Mutating a minibinder against a bacterial ASCH domain-containing protein

The target is a bacterial ASCH domain-containing protein.

Target sequence: MSETETARSSESYWADFLSETGRAEDTPLYDVFHFDDNERDADELAALVLRGTKRATASLQCEYGDDSKRAPMPGDLSVVTTWAGAPVCIIETTAVDVTGFDDVDEDFAAAEGEGDGSLRHWREVHEAYFGRVCERLGREPSDGMPVVCERFRVVYPER

Starting binder: SELLEALARYMENMQKAFKKRMARLGKALEEDPTDENREAYDRAQARFETRYGYALERYEEVAQ

All structures and binding outcomes here are computed predictions, not measurements.

Q: In the binder's first helix, Leu3 rests on target Pro74 and Gly75, and Asn13 hydrogen-bonds to target Asp97. What does p.Leu3Tyr + p.Asn13Ser do?

A: Predicted affinity increases greatly, and this variant becomes the baseline. Tyr3 keeps the old contacts, reaches target Thr94 and hydrogen-bonds to target Glu92. Ser13 lies against a target strand and bonds to the backbone of its Val98. A short polar side chain may suit that close approach, though either mutation could drive the gain.

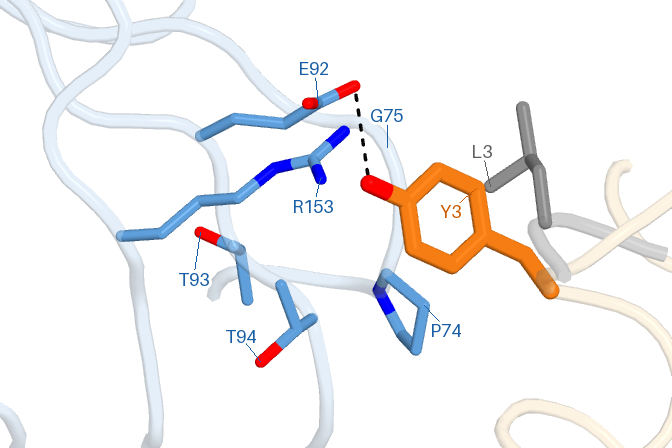
The p.Leu3Tyr site by target Pro74, Gly75 and Glu92, with the old side chain gray, the new one orange and target residues blue. Each close-up shows one of several predicted models, with close polar atoms joined by dashes; the text counts only contacts that most of the models share.

Q: Binder Arg21, in the first helix, has no stable partner, while Arg47, in the second, forms a salt bridge with target Asp66 near the like-charged Arg139. How does p.Arg21Tyr + p.Arg47Asn fare?

A: Predicted binding is reduced, so the baseline stands. Tyr21 covers target Gly144, Met145 and Pro146, and Asn47 bonds to the backbone of target Tyr64. In this setting, those contacts may not repay the lost salt bridge.

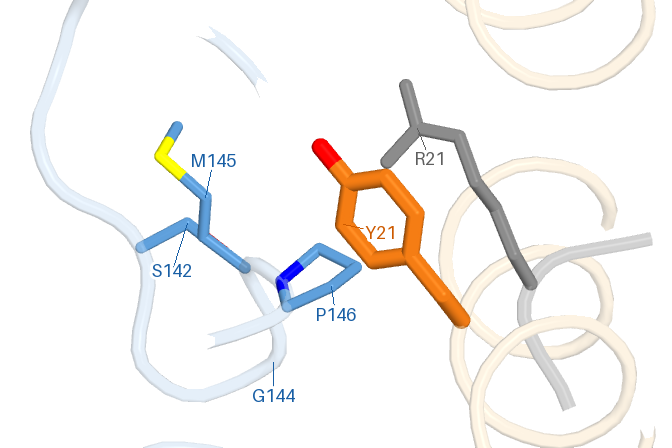
The p.Arg21Tyr site beside target Gly144, Met145 and Pro146.

Q: Along the first helix, Glu2 pairs with target Arg153, Leu7 touches target Pro74, and Ser13 bonds to target Val98. What follows from p.Glu2Tyr + p.Leu7Trp + p.Ser13Ile?

A: The predicted effect is strongly negative, and the variant is dropped. The binder cannot be placed reliably. Isoleucine lacks serine's hydroxyl and may crowd the target strand, but the other mutations could also be responsible.

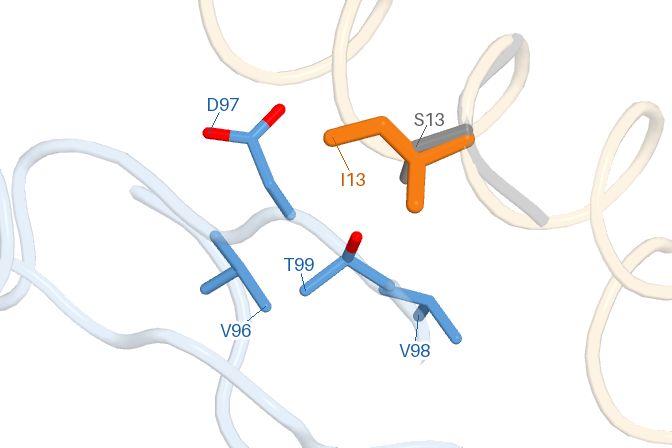
The p.Ser13Ile mutation overlaid on the baseline pose, near target Asp97 and Val98.

Q: Neither Phe18 in the first helix nor Phe48 in the second touches the target consistently. What happens with p.Phe18Asn + p.Phe48Gln?

A: Predicted binding is improved, and both mutations join the baseline. Neither new residue makes a steady contact. Elsewhere, binder Ala17 meets target Pro146 and binder Arg21 bonds to target Gln61, while binder Arg51 loses its hydrogen bonds to target Gln61 and Tyr64. These contacts do not readily explain the gain.

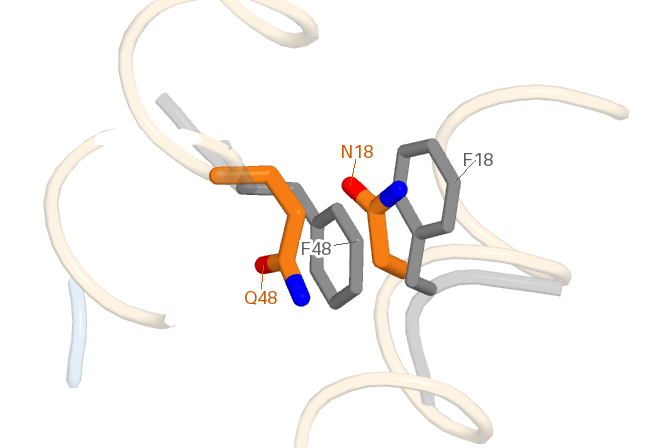
The p.Phe18Asn + p.Phe48Gln sites, with no target residue near enough to draw.

Q: Binder Arg21 now bonds to target Gln61, which second-helix Arg51 also touches, and Arg47 still pairs with target Asp66. What about p.Arg21Tyr + p.Arg47Asn + p.Arg51Asn?

A: Predicted affinity increases, making this the baseline. Tyr21 lies across target Gly144, Met145 and Pro146, and both new asparagines hydrogen-bond to the backbone of target Tyr64. The binder shifts, gaining a bond from Asn18 to target Gln61 and losing links to target Glu92 and Arg153. Short amides may fit this loop better than long arginines. The first two mutations were unfavorable earlier, so the difference may lie in Asn51, the intervening changes at 18 and 48, or both.

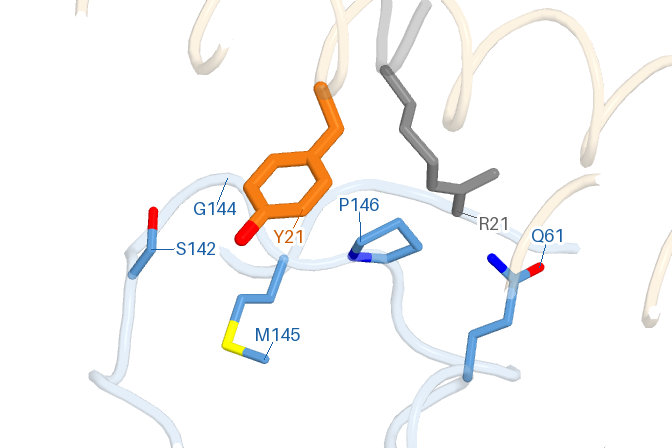
The p.Arg21Tyr site with target Gln61, Gly144, Met145 and Pro146.

Q: Binder Ser13 and Asn47 bond to the target backbone at Val98 and Tyr64, respectively, and second-helix Arg58 touches target Met73 near Arg70. What does p.Ser13Tyr + p.Asn47Ile + p.Arg58Val do?

A: Predicted binding is sharply reduced, and the baseline stays. No dependable bound arrangement emerges. A bulky residue at 13 is again a suspect, although isoleucine at 47 also gives up a hydrogen-bonding side chain.

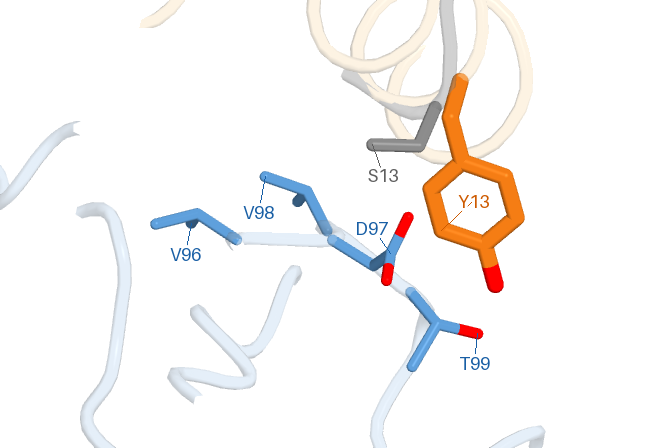
The p.Ser13Tyr mutation overlaid on the baseline pose, beside target Val96 through Thr99.

Q: Binder Tyr3 touches target Pro74 and bonds to its backbone, while Tyr21 spans target Gly144 through Pro146. How does p.Tyr3Leu + p.Tyr21Glu compare?

A: Predicted binding is essentially unchanged, and the baseline keeps its tyrosines. Leu3 and Glu21 still meet target Pro74 and Pro146, respectively, and binder Arg58 gains a salt bridge with target Asp76. Neither aromatic ring appears essential here.

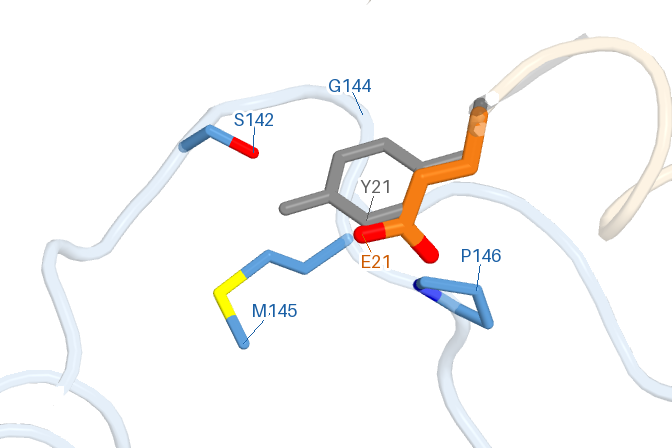
The p.Tyr21Glu site near target Ser142 and Pro146.

Q: First-helix Ala17 sits against target Val98 and Thr99, and second-helix Arg43 against target Arg139. What comes of p.Ala17Ile + p.Arg43Pro?

A: Predicted affinity decreases, so neither is kept. Ile17 additionally reaches target Pro146, Pro43 has no lasting contact, and binder Arg24 loses its salt bridge with target Asp102. Extra bulk at 17 may alter how the helix sits, and proline may disturb the second helix.

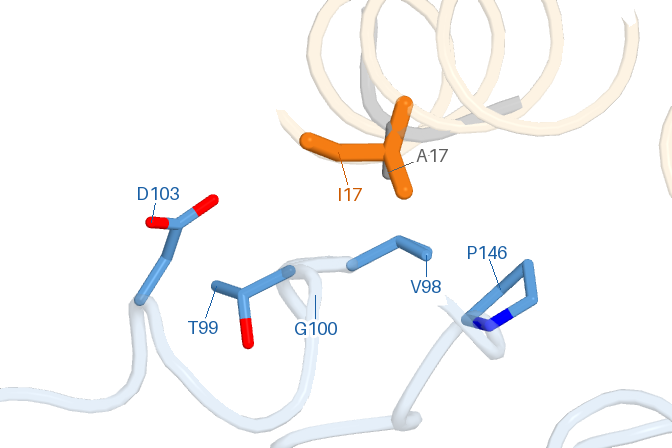
The p.Ala17Ile site among target Val98, Thr99 and Pro146.

Q: With binder Ala17 against target Val98 and Thr99, and Asn47 bonded to target Tyr64, what does p.Ala17Ile + p.Asn47Tyr bring?

A: The predicted effect is negative, and the baseline holds. Ile17 again reaches target Pro146, while Tyr47 trades the backbone bond for packing against target Gln61, Tyr64 and Ala71. Salt bridges to target Asp102 and Asp103 disappear. Ile17 recurs without the proline, adding to the suspicion that this position needs to be small.

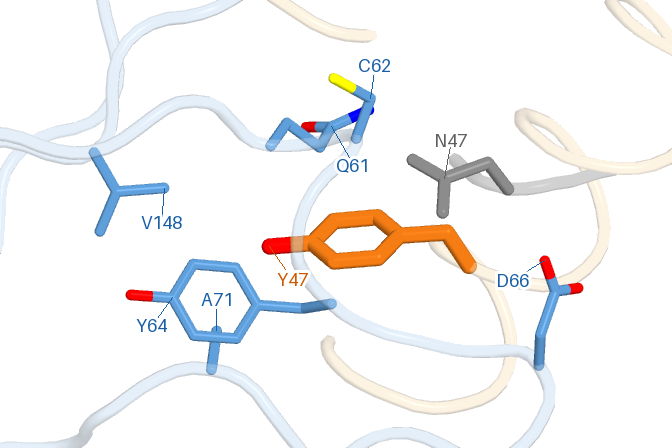
The p.Asn47Tyr site by target Gln61, Tyr64 and Ala71.

Q: In the second helix, Gln48 grazes target Gln61 and Pro146, and Tyr54 leans on target Arg70. What is the effect of p.Gln48Phe + p.Tyr54His?

A: Predicted affinity stays about level, and neither is adopted. Phe48 only brushes target Gln61, and His54 preserves the contact with target Arg70. Both positions seem to play much the same roles as before.

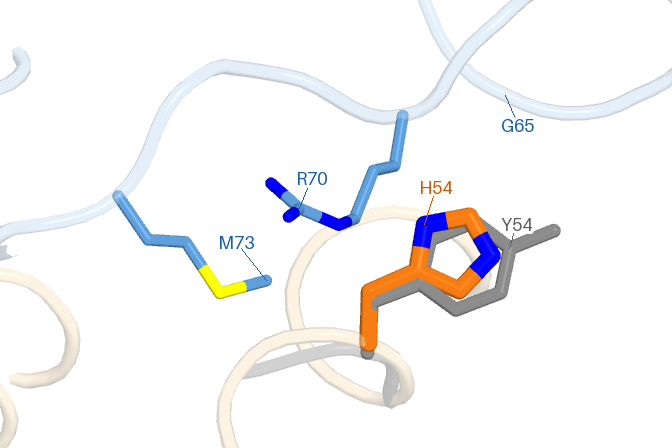
The p.Tyr54His site with target Gly65, Arg70 and Met73.

Q: First-helix Arg24 pairs with target Asp102. Binder Asn51 nestles against target Gln61 and Tyr64, bonding to the latter's backbone. How does p.Arg24Ser + p.Asn51Tyr fare?

A: Predicted binding is reduced, and the variant is set aside. Ser24 has no stable partner. Tyr51 bonds to the target backbone at Gln61 and Tyr64, but binder Asn47 loses its own bond and binder Thr50 leaves target Gly65. The large ring may gain contacts at its neighbors' expense.

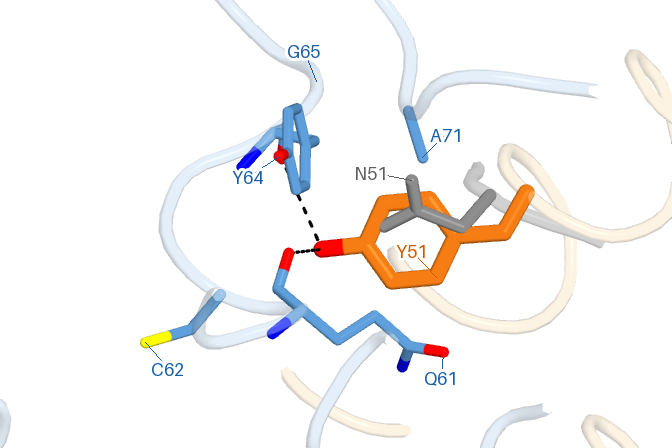
The p.Asn51Tyr site beside target Gln61, Tyr64 and Gly65.

Q: Binder Ala17 faces target Val98 and Thr99, while Gln48 skims target Gln61 and Pro146. What happens with p.Ala17Phe + p.Gln48His?

A: Predicted affinity decreases steeply, leaving the baseline in place. Phe17 adds contacts with target Gly100 and Pro146, and His48 makes no steady contact. Binder Asn18 and Arg24 lose their links to target Gln61 and Asp102. Plausibly, the ring wedges into a space better suited to a methyl group.

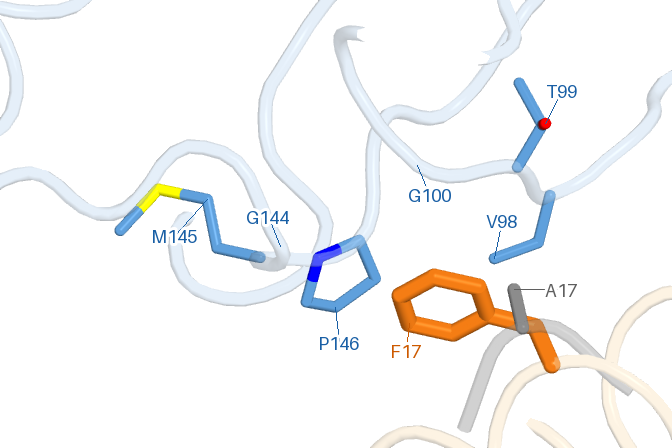
The p.Ala17Phe site among target Val98, Thr99, Gly100 and Pro146.

Q: On the second helix, Arg43 touches target Arg139, Thr50 meets target Gly65, and Ala55 just reaches target Met73. What does p.Arg43Lys + p.Thr50Ser + p.Ala55Leu do?

A: The predicted effect is roughly neutral, so none carries forward. Lys43 only grazes target Arg139, Ser50 bonds to the backbone of target Asp66, and Leu55 settles against target Met73. The added contacts bring no evident advantage.

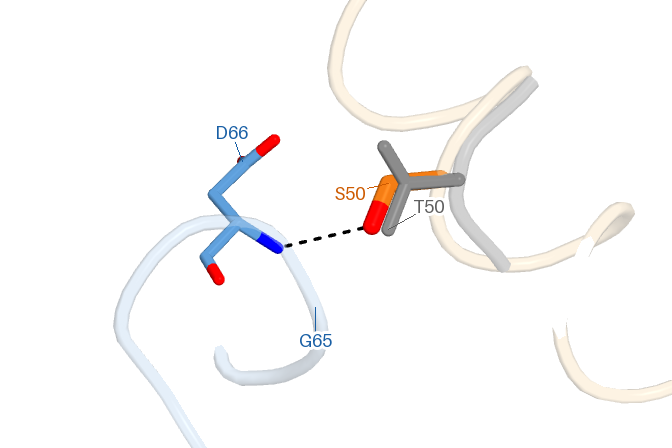
The p.Thr50Ser site next to target Gly65 and Asp66.

Q: In the first helix, Leu7 brushes target Pro74, and Tyr10 rests on target Val96 and Val98. What follows from p.Leu7Arg + p.Tyr10Glu?

A: Predicted binding is greatly reduced, and both are discarded. The binder's placement becomes uncertain. Putting charges against this nonpolar patch is probably costly, because they must shed water without gaining a partner.

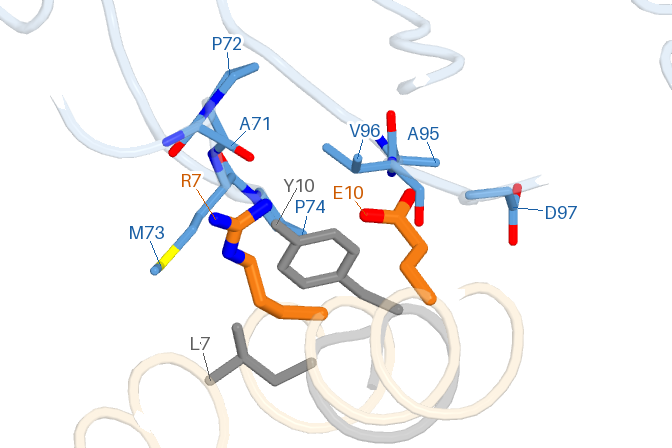
The p.Leu7Arg + p.Tyr10Glu mutations overlaid on the baseline pose, near target Met73, Pro74 and Val96.

Q: Binder Tyr10 contacts target Val96 and Val98, while Asn47 and Asn51 both bond to target Tyr64. How does p.Tyr10Phe + p.Asn47Arg + p.Asn51Ala compare?

A: The predicted effect is negative, and the baseline remains. Phe10 keeps both valine contacts and adds target Met73. Arg47 retains the backbone bond but brings positive charge near target Arg139, and Ala51 loses steady contact. The changes at 47 and 51 seem the likelier causes.

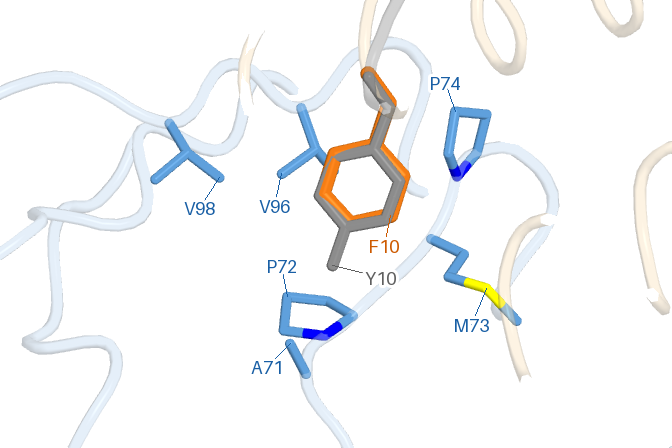
The p.Tyr10Phe site with target Met73, Val96 and Val98.

Q: Binder Tyr21 covers target Gly144 through Pro146, and Tyr54 touches target Arg70. What about p.Tyr21Glu + p.Tyr54His?

A: Predicted binding is about unchanged, so the baseline stays. Glu21 holds on to target Pro146 alone, and His54 remains against target Arg70, supporting the idea that both positions are tolerant.

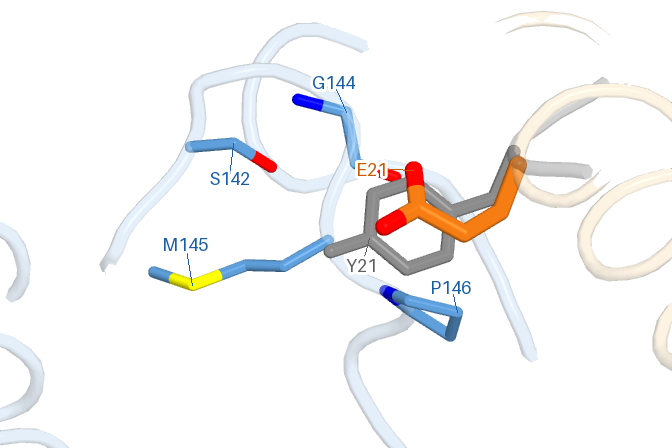
The p.Tyr21Glu site alongside target Gly144, Met145 and Pro146.

Q: Binder Leu7 lightly contacts target Pro74, and Arg24 forms its salt bridge with target Asp102. What comes of p.Leu7Ile + p.Arg24His?

A: Predicted affinity hardly moves, and neither is retained. Ile7 sits more firmly on target Pro74, while His24 gives up the salt bridge and merely skims target Ser142. That bridge appears dispensable, unless gains elsewhere offset its loss.

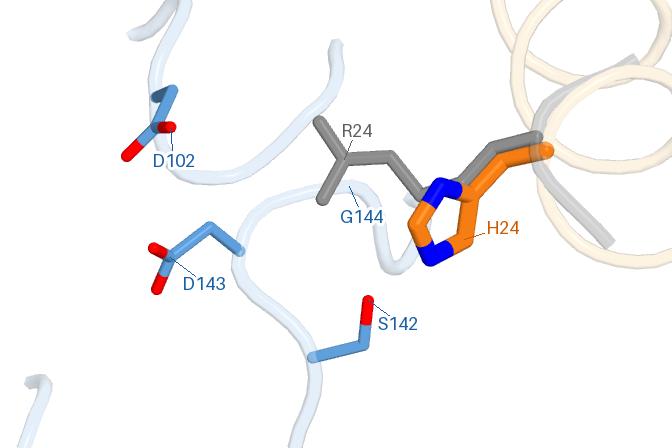
The p.Arg24His site near target Asp102 and Ser142.

Q: Binder Tyr10 lies on target Val96 and Val98, and Tyr54 on target Arg70. How does p.Tyr10Leu + p.Tyr54Val fare?

A: The predicted effect is close to neutral, and the tyrosines stay. Leu10 keeps target Val96, and Val54 touches target Arg70 and Met73. Nonpolar packing seems sufficient at both sites, even without a ring.

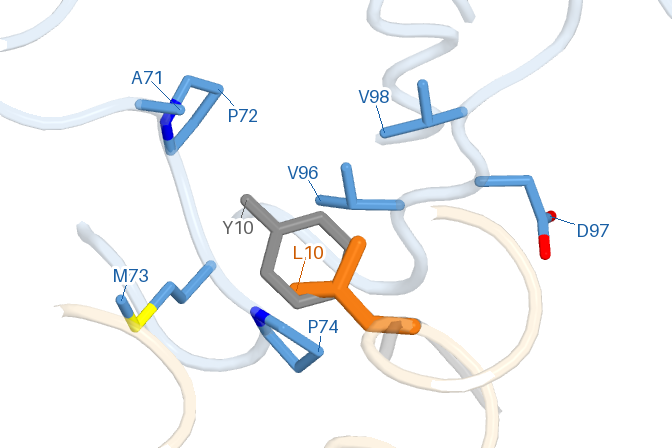
The p.Tyr10Leu site by target Met73, Val96 and Val98.

Q: Binder Arg43 adjoins target Arg139, Asn47 bonds to target Tyr64, and Thr50 touches target Gly65. What does p.Arg43Lys + p.Asn47Gln + p.Thr50Ser do?

A: Predicted binding is effectively unchanged, and the baseline stands. Lys43 forms salt bridges with target Asp66 and Asp67. Gln47 bonds to target Arg139 and the backbone at Cys62 and Tyr64, and Ser50 to the target backbone at Asp66. These polar bonds may do little more than replace bonds to water.

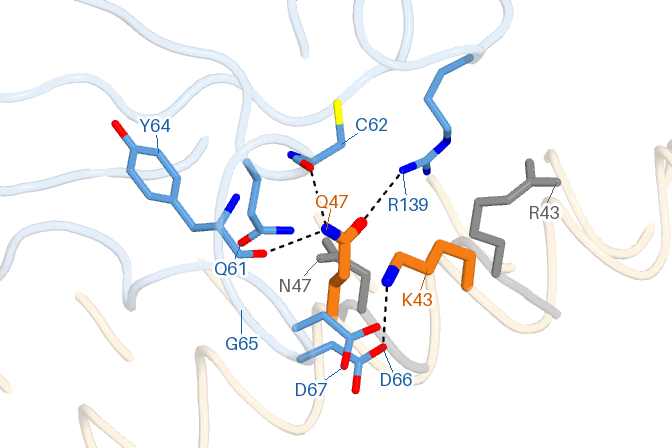
The p.Arg43Lys + p.Asn47Gln sites with target Tyr64, Asp66, Asp67 and Arg139.

The best design overall is the fifth variant, which carries p.Leu3Tyr + p.Asn13Ser + p.Phe18Asn + p.Arg21Tyr + p.Arg47Asn + p.Phe48Gln + p.Arg51Asn. Its predicted binding is greatly improved over the start, and its interface is modelled with confidence.

Final binder: SEYLEALARYMESMQKANKKYMARLGKALEEDPTDENREAYDRAQANQETNYGYALERYEEVAQ

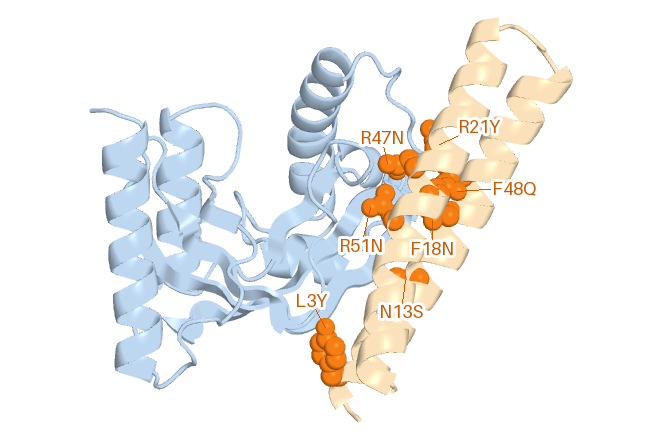
The final complex, with the target pale blue, the binder pale orange and side chains that differ from the start as orange spheres.

What does this target want from a binder? Because every variant combines mutations, preferences at single positions are inferences. The predictions favor a first helix that fits closely along the target strand from Val96 to Thr99, with a hydrophobic side chain at binder position 10, a small hydrogen-bonding serine at 13 and an alanine at 17. On the second helix, they favor neutral amides at 47 and 51 that reach the backbone of target Tyr64, in a design that also carries Asn18.

Binder positions 3, 21 and 54 add packing against target Pro74, Pro146 and Arg70, respectively, and each accepts more than one kind of side chain. The predictions argue against bulk at 13 or 17, charges at 7 and 10 together, and replacing Asn51 with alanine or tyrosine. Across the series, they appear to reward a close fit at these central positions more than extra contacts around them.